Mutating a nanobody against TeaD

The target is TeaD, a TRAP-T-associated universal stress protein from Burkholderiales, or possibly one domain of it.

Target sequence: MYKKILVPLDASQTAQAAAEHAIALARECHAALRFLNVLDFSALVGVVPSIVQVTHGDARLLLDDWVGRATQWGLDASSVIAETGPEQPNVADAVVGAATDWGADLIAIGSHGRSGVRHLVLGSVAEAVARASSVPVLIVHP

The binder is a nanobody, with this starting sequence: QVQLQESGGGLVQAGGSLRLSCAASGSDSIPNFMGWYRQAPGKQREFVAISGLYAENYAGSVKGRFTISRDNAKNTVYLQMNSLEPEDTAVYYCNVLVDGKEYWGQGTQVTVSA

Folding the sequences together gives this model.
């Protein structure tokens, strides 16, 4: 049974559905939860201090909200912010890296992210995580 | 192609208030960042305020007097400018980042008379 569930999130409805499902699963398994937001600066043209600061602020507020929700159910919950960079050049690599670093035994992820393509069954990040993960990946459809 | 429509500039007496608006059209995505910069005559463009999805940041010179907000249903960012001073006189530029691309408005003049 699962003991440590990593939940990558953004502000999308599919990520919210995945987080809600992960909370329910963690309650059944008595598992710890870790919510993850990946800051992907690789897609930005010109990264300035004000953008970096507000990006971290957005991530902190999102993650604190979900940690609070999980804690209200009595769960052991934490959060982490990861950034893409030379060691982890894309979002999927950062997700898998965070899972390894924490010792997650499950990754629960939404089928699409913030920029989801409506005609695709599975978004590019979720597909890449499923391909690269060494642990089970639970893909949640809304 | 994203298009920006700025409004709300004009002439105001010192101590007065103005509200700037910038509507972004042409994208189905909610902009990652929407913000304001300004440029006074003979000076370099300077940062005023920026809004992410949830968090905000301000230049020190406007903190406490200016408030940024956004309406994601309209992809519109607002800058409420209170307690205006003559040194706030500048062209104000809307700046939007969506889908990894940066867009700039044409600017709207704000003039604060003594």
């Amino acid at each position: 049974m699962y003991k440590k569930i990593l939940v990558p999130l953004d502000a999308s409805q599919t990520a919210q559905a995945a987080a809600e499902h992960a909370i329910a699963l963690a309650r059944e398994c008595h598992a710890a939860l870790r919510f993850l937001n990946v800051l992907d600066f690789s897609a930005l043209v010109g990264v300035v201090p004000s953008i970096v600061q507000v990006t971290h602020g957005d991530a902190r507020l999102l993650l604190d909200d979900w940690v609070g929700r999980a804690t209200q159910w009595g769960l052991d919950a934490s959060s982490v912010i990861a950034e893409t960079g030379p060691e982890q050049p894309n979002v999927a690599d950062a997700v898998v890296g965070a899972a390894t670093d924490w010792g997650a035994d499950l990754i629960a992820i939404g089928s699409h992210g913030r920029s989801g393509v409506r005609h695709l069954v599975l978004g590019s990040v979720a597909e890449a995580v499923a391909r690269a993960s060494s642990v089970p990946v639970l893909i949640v459809h809304p | 192609q994203v298009q920006l429509q700025e409004s709300g500039g004009g002439l105001v007496q010192a101590g007065g208030s103005l509200r700037l608006s910038c509507a972004a059209s042409g994208s189905d995505s909610i902009p990652n960042f929407m913000g304001w910069y300004r440029q006074a005559p003979g000076k370099q463009r300077e940062f005023v305020a920026i809004s992410g999805l949830y968090a905000e940041n301000y230049a020190g010179s406007v903190k406490g007097r200016f408030t940024i907000s956004r309406d994601n249903a309209k992809n519109t960012v607002y800058l409420q400018m209170n307690s205006l001073e003559p040194e706030d006189t500048a062209v104000y530029y809307c700046n939007v980042l969506v889908d990894g691309k940066e867009y700039w408005g044409q600017g709207t003049q704000v003039t604060v008379s003594a």

The site on TeaD comprises a helical stretch from Ser50 to Leu62, the loop leading into it, and Ala11 and Arg114 from other loops. Numbering is sequential along each chain and follows no antibody scheme. Every structure and change in binding here comes from computation, not measurement. Each variant is built on the best design so far, the incumbent, and its mutations are kept only if it replaces that design.

1. Would you expect I50F, in CDR2, to destabilise the complex? Yes, the complex is predicted to be less stable. The binder's Ile50 rests against the target's Ser50, Ile51 and Val54, whereas the Phe variant cannot be placed reliably. The ring is probably too bulky for this close fit against the helix.

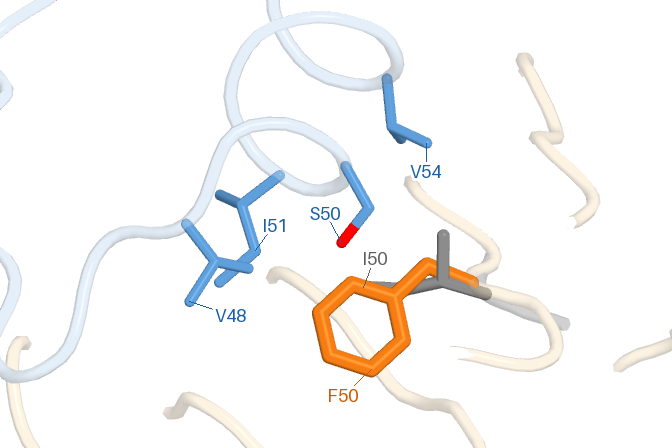
I50F beside the target's Val48, Ser50, Ile51 and Val54, with the old side chain gray, the new one orange and target residues blue. The close-ups each come from a single predicted structure, whose polar contacts are dashed; only those that persist from model to model count as bonds in the text.

2. Would the Y54Q variant, also in CDR2, be expected to bind less well than the incumbent? Yes, less well in the prediction. The binder's Tyr54 lies against the target's Ala11, Asp58 and Leu61, and its backbone hydrogen-bonds to Asp58. Gln yields no dependable complex. It can offer the same backbone, so the missing ring surface is the likelier cause.

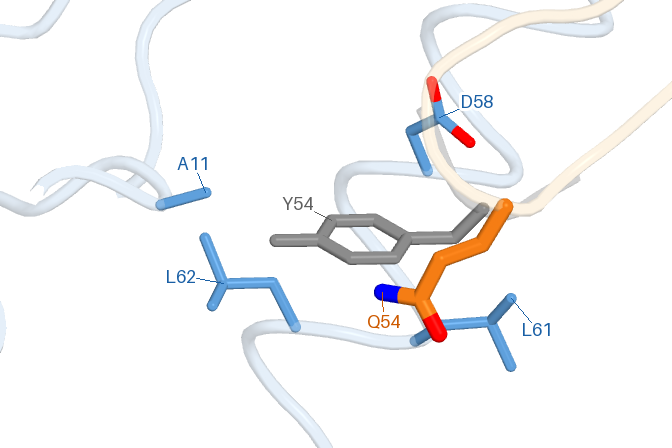
Y54Q with the target's Ala11, Asp58, Leu61 and Leu62.

3. How does predicted binding shift, if at all, with S29F in CDR1? It shifts upward, and this variant becomes the incumbent. Neither Ser nor Phe touches the target consistently, and the binder's Ile30 loses its backbone hydrogen bond to the target's Arg114. The contacts do not explain the gain.

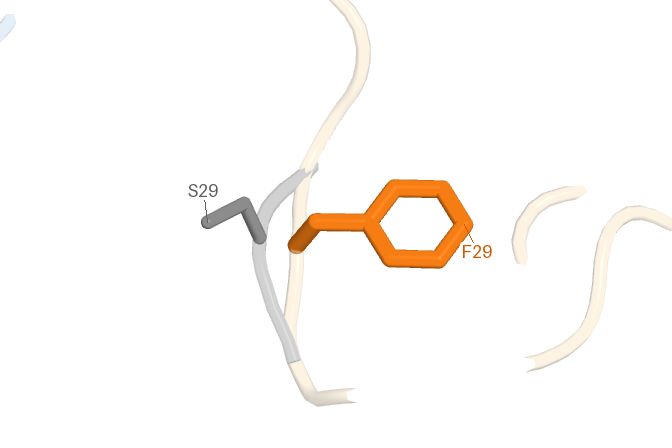
S29F, with the old binder laid onto the new pose and no target residue near enough to draw.

4. Does L53P, in CDR2, make this a weaker binder in the model? Yes, a much weaker one is predicted. The backbone of the binder's Leu53 hydrogen-bonds to the target's Asp58, but with Pro no convincing binding position emerges. Proline has no amide hydrogen to donate and restricts the backbone, and either could disrupt this loop's hold.

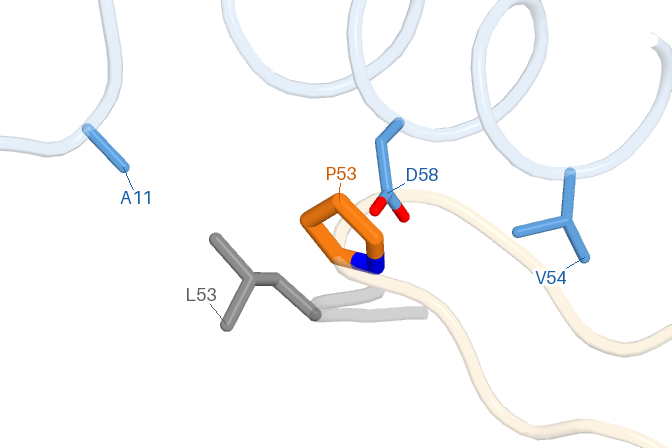
L53P laid onto the earlier design's pose, with the target's Ala11, Val54 and Asp58.

5. Is it true that F33L+Y54I, in CDR1 and CDR2, would leave predicted binding unaffected? No, it is predicted to drop steeply. The binder's Phe33 covers the target's Ile51 and Val54, while its Tyr54 engages Asp58 and Leu61. The variant has no trustworthy pose. Losing Tyr54 is a plausible cause, given variant 2, but the mutations cannot be separated here.

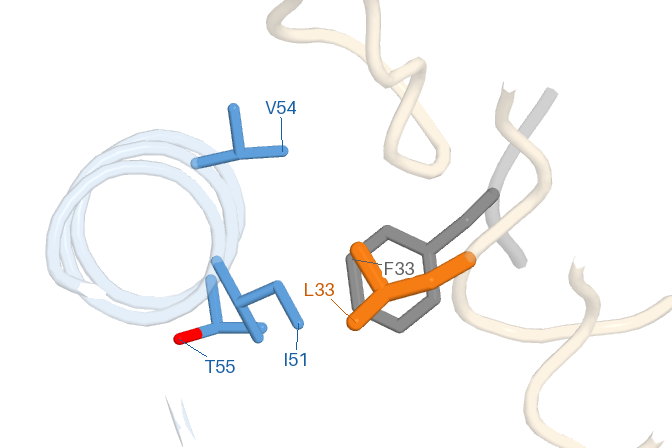
F33L with the target's Ile51, Val54 and Thr55.

6. What does F33V alone do to predicted binding? It strengthens it greatly, giving a new incumbent. The binder's Val33 meets the same target residues as Phe did, Ile51 and Val54, and its Ile30 regains the backbone hydrogen bond to the target's Arg114. A compact, branched side chain may cover this hydrophobic patch while letting CDR1 sit more comfortably.

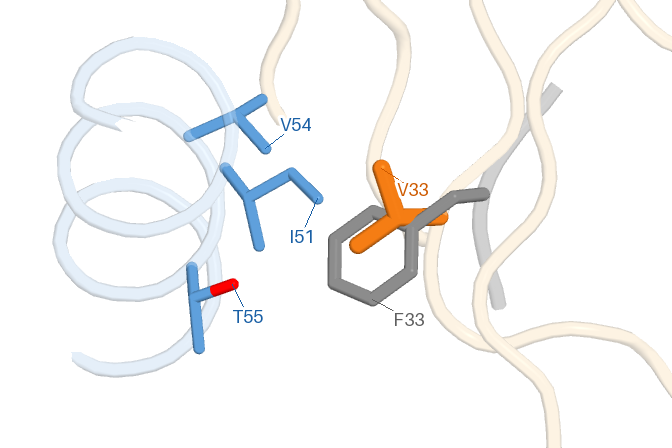
F33V with the target's Ile51, Val54 and Thr55.

7. Would you expect I30P+L97P, in CDR1 and CDR3, to destabilise the complex? Yes, it is likely destabilised. The binder's Pro30 keeps the backbone bond to the target's Arg114. Its Leu97 only grazes the target's Leu44 and Ile51; Pro97 settles against Ile51, but the binder's Val33 loses that partner. This exchange may be costly, though neither proline is tested alone.

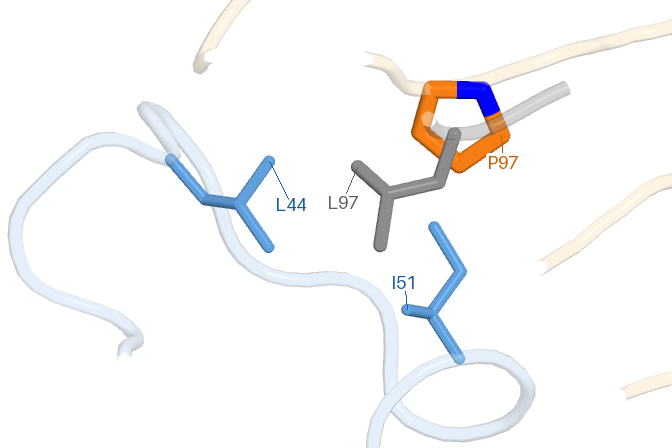
L97P with the target's Leu44 and Ile51.

8. Would I30P+E102V, again in CDR1 and CDR3, be expected to bind less well than the incumbent? No, it is predicted to bind better and takes over with both mutations. The binder's Pro30 has no lasting target contact, giving up the bond to Arg114. Its Glu102 leaned on the target's Leu44, whereas Val102 nestles against Gly46, Val47 and Ile51 and hydrogen-bonds backbone to backbone with Val45. The binder's Gly100 also pairs with Val45, while its Tyr37 and Ala55 gain contact with the target's Val48 and Asp58, respectively. Removing a charge beside a nonpolar loop plausibly allows this closer fit, although E102V is not isolated from I30P.

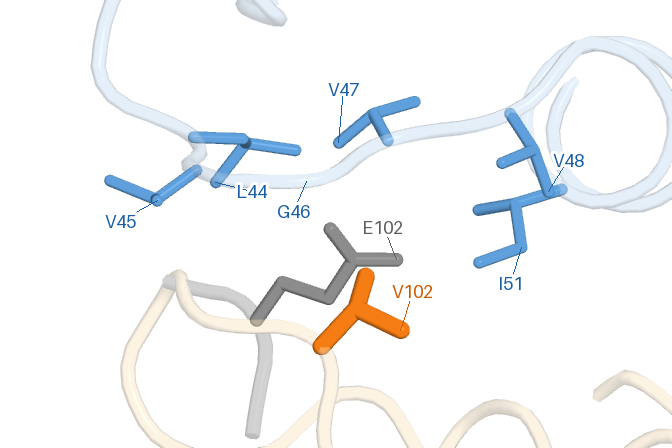
E102V with the target's loop from Leu44 to Val48, and its Ile51.

9. Can you tell how predicted binding shifts with A55L in CDR2? It shifts sharply downward. The binder's Ala55 fits against the target's Gly57 and Asp58. Leu keeps Gly57 and the backbone bond to Asp58, but trades its snug contact with Asp58 for Leu61. CDR1 picks up the target's Arg114, while the binder's Gly100, Lys101 and Val102 all let go of Val45, with Gly100 bonding to Leu44 instead. The larger side chain seems to shift the binder at the expense of CDR3.

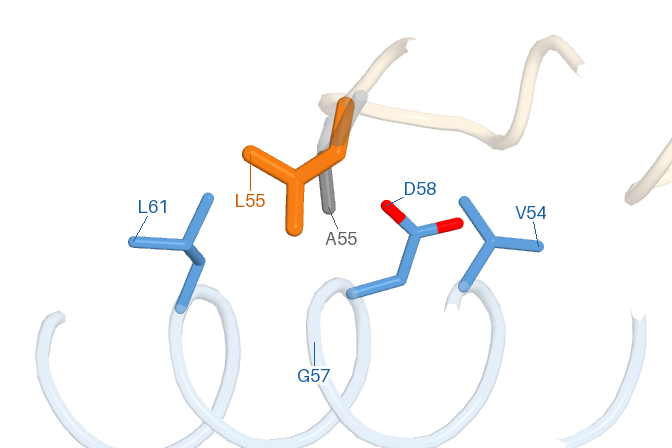
A55L with the target's Val54, Gly57, Asp58 and Leu61.

10. Might A55L+L97P make this a weaker binder in the model? Yes, far weaker by prediction. The binder's Leu55 again reaches the target's Gly57 and Leu61, and Pro97 now rests on Leu44. The binder's Pro30 bonds to the target's Arg114, but its Val33 and Lys101 lose Ile51 and Val45, respectively. A55L alone already brings a large predicted loss, and the proline does not rescue it.

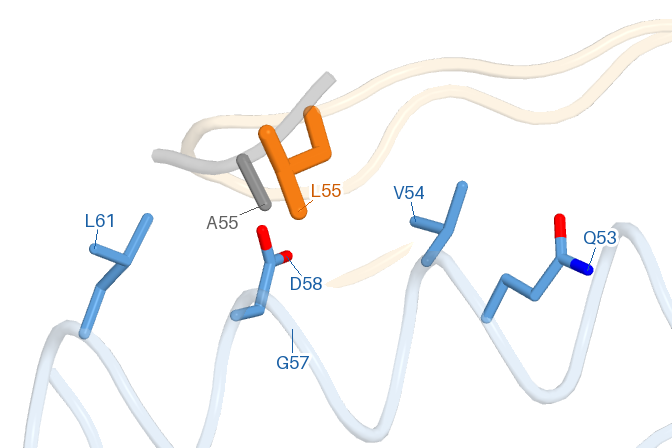
A55L with the target's Gln53, Val54, Gly57, Asp58 and Leu61.

11. Is it true that S51R+L53F, both in CDR2, would leave predicted binding unaffected? No, it is expected to drop. The binder's residue 51 only brushes the target's Val54, whether Ser or Arg. Phe53 keeps the backbone bond to the target's Asp58 but lies against Ala11, where Leu met Arg114. CDR3 gains contact with the target's Leu44 as Gly100 leaves Val45, and the binder's Tyr37 and Ala55 ease away from Val48 and Asp58. The added bulk may unsettle the fit, with either mutation responsible.

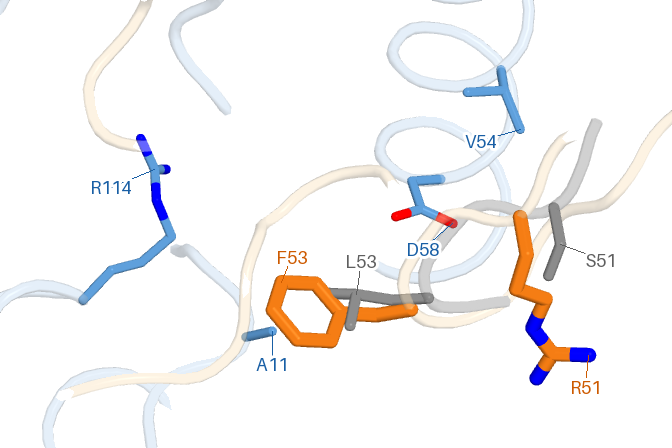
S51R+L53F with the target's Ala11, Val54, Asp58 and Arg114.

12. What does S51K do to predicted binding? It weakens it. Like Ser, Lys only skims the target's Val54. The binder's Pro30 gains a backbone bond to the target's Arg114, but its Tyr37 loses Val48, and its Gly100 and Lys101 lose Val45. The effect looks indirect: a long, charged side chain may disturb CDR2 without finding a partner of its own.

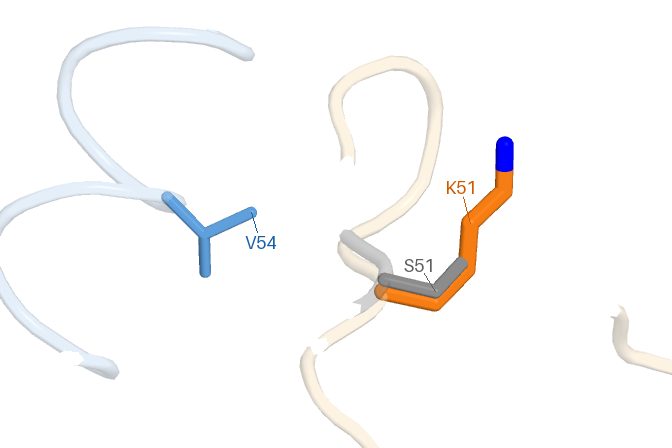
S51K with the target's Val54.

13. Would you expect V33E+Y54I to destabilise the complex? Yes, it is likely severely destabilised. The binder's Val33 sits on the target's Ile51 and Val54, and its Tyr54 on Ala11, Asp58 and Leu61; the variant cannot be positioned with confidence. Burying a carboxylate against hydrocarbon and removing the ring could each hurt, and their shares are unknown.

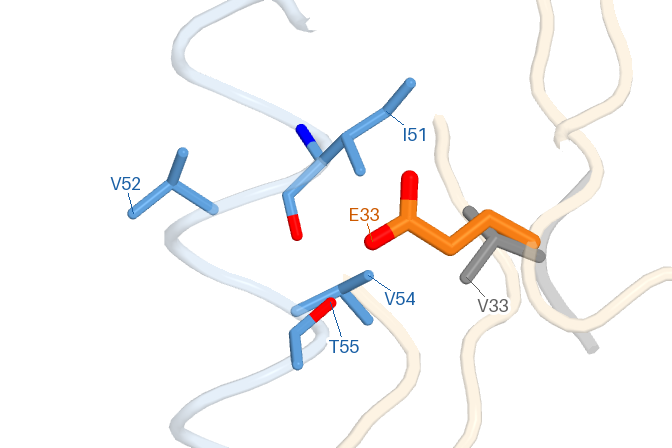
V33E laid onto the earlier design's pose, with the target's Ile51, Val52, Val54 and Thr55.

14. Would the V102L variant, in CDR3, be expected to bind less well than the incumbent? Yes, the model has it binding less well. Leu retains the target's Ile51 but loses Gly46, Val47 and the backbone bond to Val45. The binder's Gly100 also releases Val45, and its Tyr37 and Ala55 lose close contact with Val48 and Asp58. Being nonpolar is apparently not enough. Valine is shorter and favors an extended backbone, which may suit pairing with this loop.

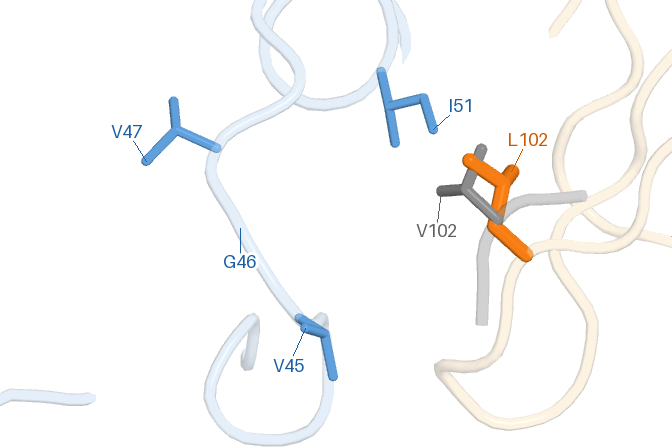
V102L with the target's Val45, Gly46, Val47 and Ile51.

15. Which way, if any, does predicted binding shift with Y54H+N95Y, in CDR2 and CDR3? It shifts far downward, and no reliable complex emerges. His is smaller and more polar than the binder's Tyr54, so may cover the target's Ala11 and Leu61 poorly. The binder's Asn95 has only glancing contact with the target's Val48 and Ile51, where Tyr might be crowded. Either could account for the loss.

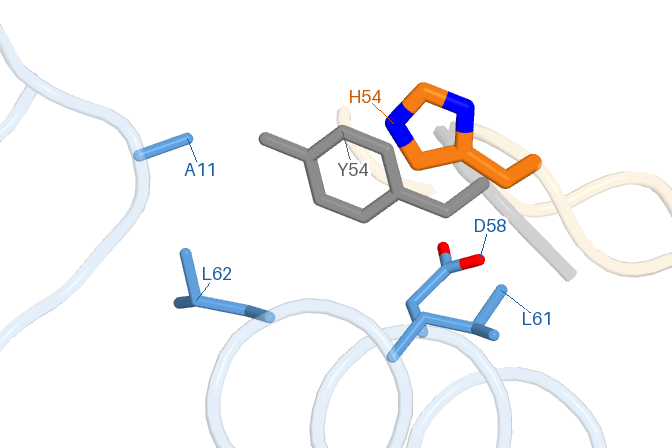
Y54H with the target's Ala11, Asp58, Leu61 and Leu62.

16. Does G52V, in CDR2, make this a weaker binder in the model? Yes, it is predicted to be much weaker. The binder's Gly52 lightly touches the target's Val54 and Asp58, and Val leaves the pose uncertain. Glycine probably supplies the clearance or backbone shape that lets the following residues reach Asp58.

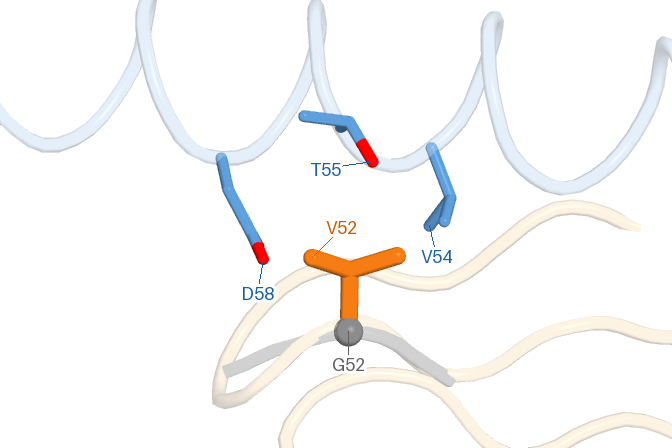
G52V laid onto the earlier design's pose, with the target's Val54, Thr55 and Asp58.

17. Is it true that V33L+L97D, in CDR1 and CDR3, would leave predicted binding unaffected? No, a large drop is predicted, with no credible pose. Leu may overfill the space where the binder's Val33 meets the target's Ile51 and Val54. Asp replaces the binder's Leu97, at the edge of the target's Leu44 and Ile51, with a charge in nonpolar surroundings. Neither can be blamed alone.

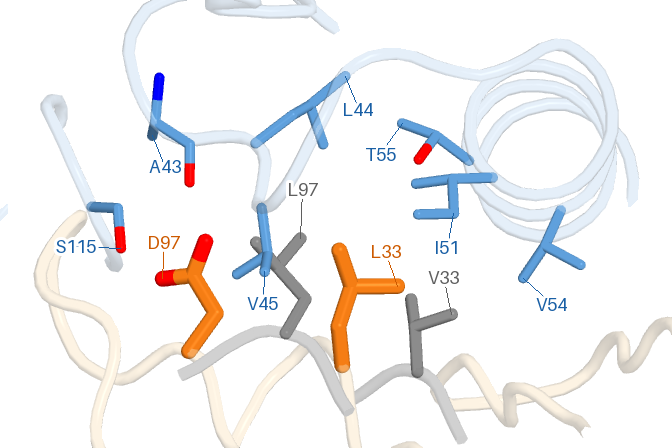
V33L+L97D with the target's Ala43, Leu44, Val45, Ile51, Val54, Thr55 and Ser115.

The best design overall is variant 8, carrying S29F+I30P+F33V+E102V. It is predicted to bind far better than the start, with a confidently modelled interface.

Final sequence: QVQLQESGGGLVQAGGSLRLSCAASGSDFPPNVMGWYRQAPGKQREFVAISGLYAENYAGSVKGRFTISRDNAKNTVYLQMNSLEPEDTAVYYCNVLVDGKVYWGQGTQVTVSA

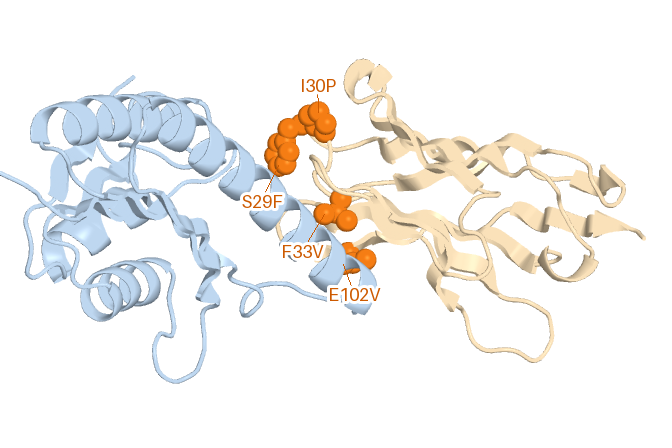
The whole final complex, with the target pale blue, the binder pale orange and side chains that differ from the start as orange spheres.

Against the target's helix, the predictions favor compact hydrophobic side chains: the binder's Val33 and Ile50 cover Ile51 and Val54, and Phe does worse at either position. The framework's Tyr37 and Phe47 flank the target's Ser50, with Tyr37 hydrogen-bonding to it.

At the target's Asp58, they favor backbone hydrogen bonds from the binder's residues 53 to 55, with Gly at 52, no Pro at 53, a Tyr ring at 54 reaching the target's Ala11 and Leu61, and a small Ala at 55. Along the target's loop, they favor the binder's Gly100 and Val102 pairing with the Val45 backbone, with Lys101 resting alongside. The binder's Asn32 and Leu53 meet the target's Arg114, though gaining a bond to that residue does not reliably improve predicted binding. Phe29 is favored for reasons the contacts leave open.

The predictions argue against extra bulk at the binder's positions 50, 52, 55 and 102, and against a long, charged side chain at 51. Less certainly, since these come only in paired mutations, they also disfavor acidic residues at 33 and 97, facing the target's nonpolar surface.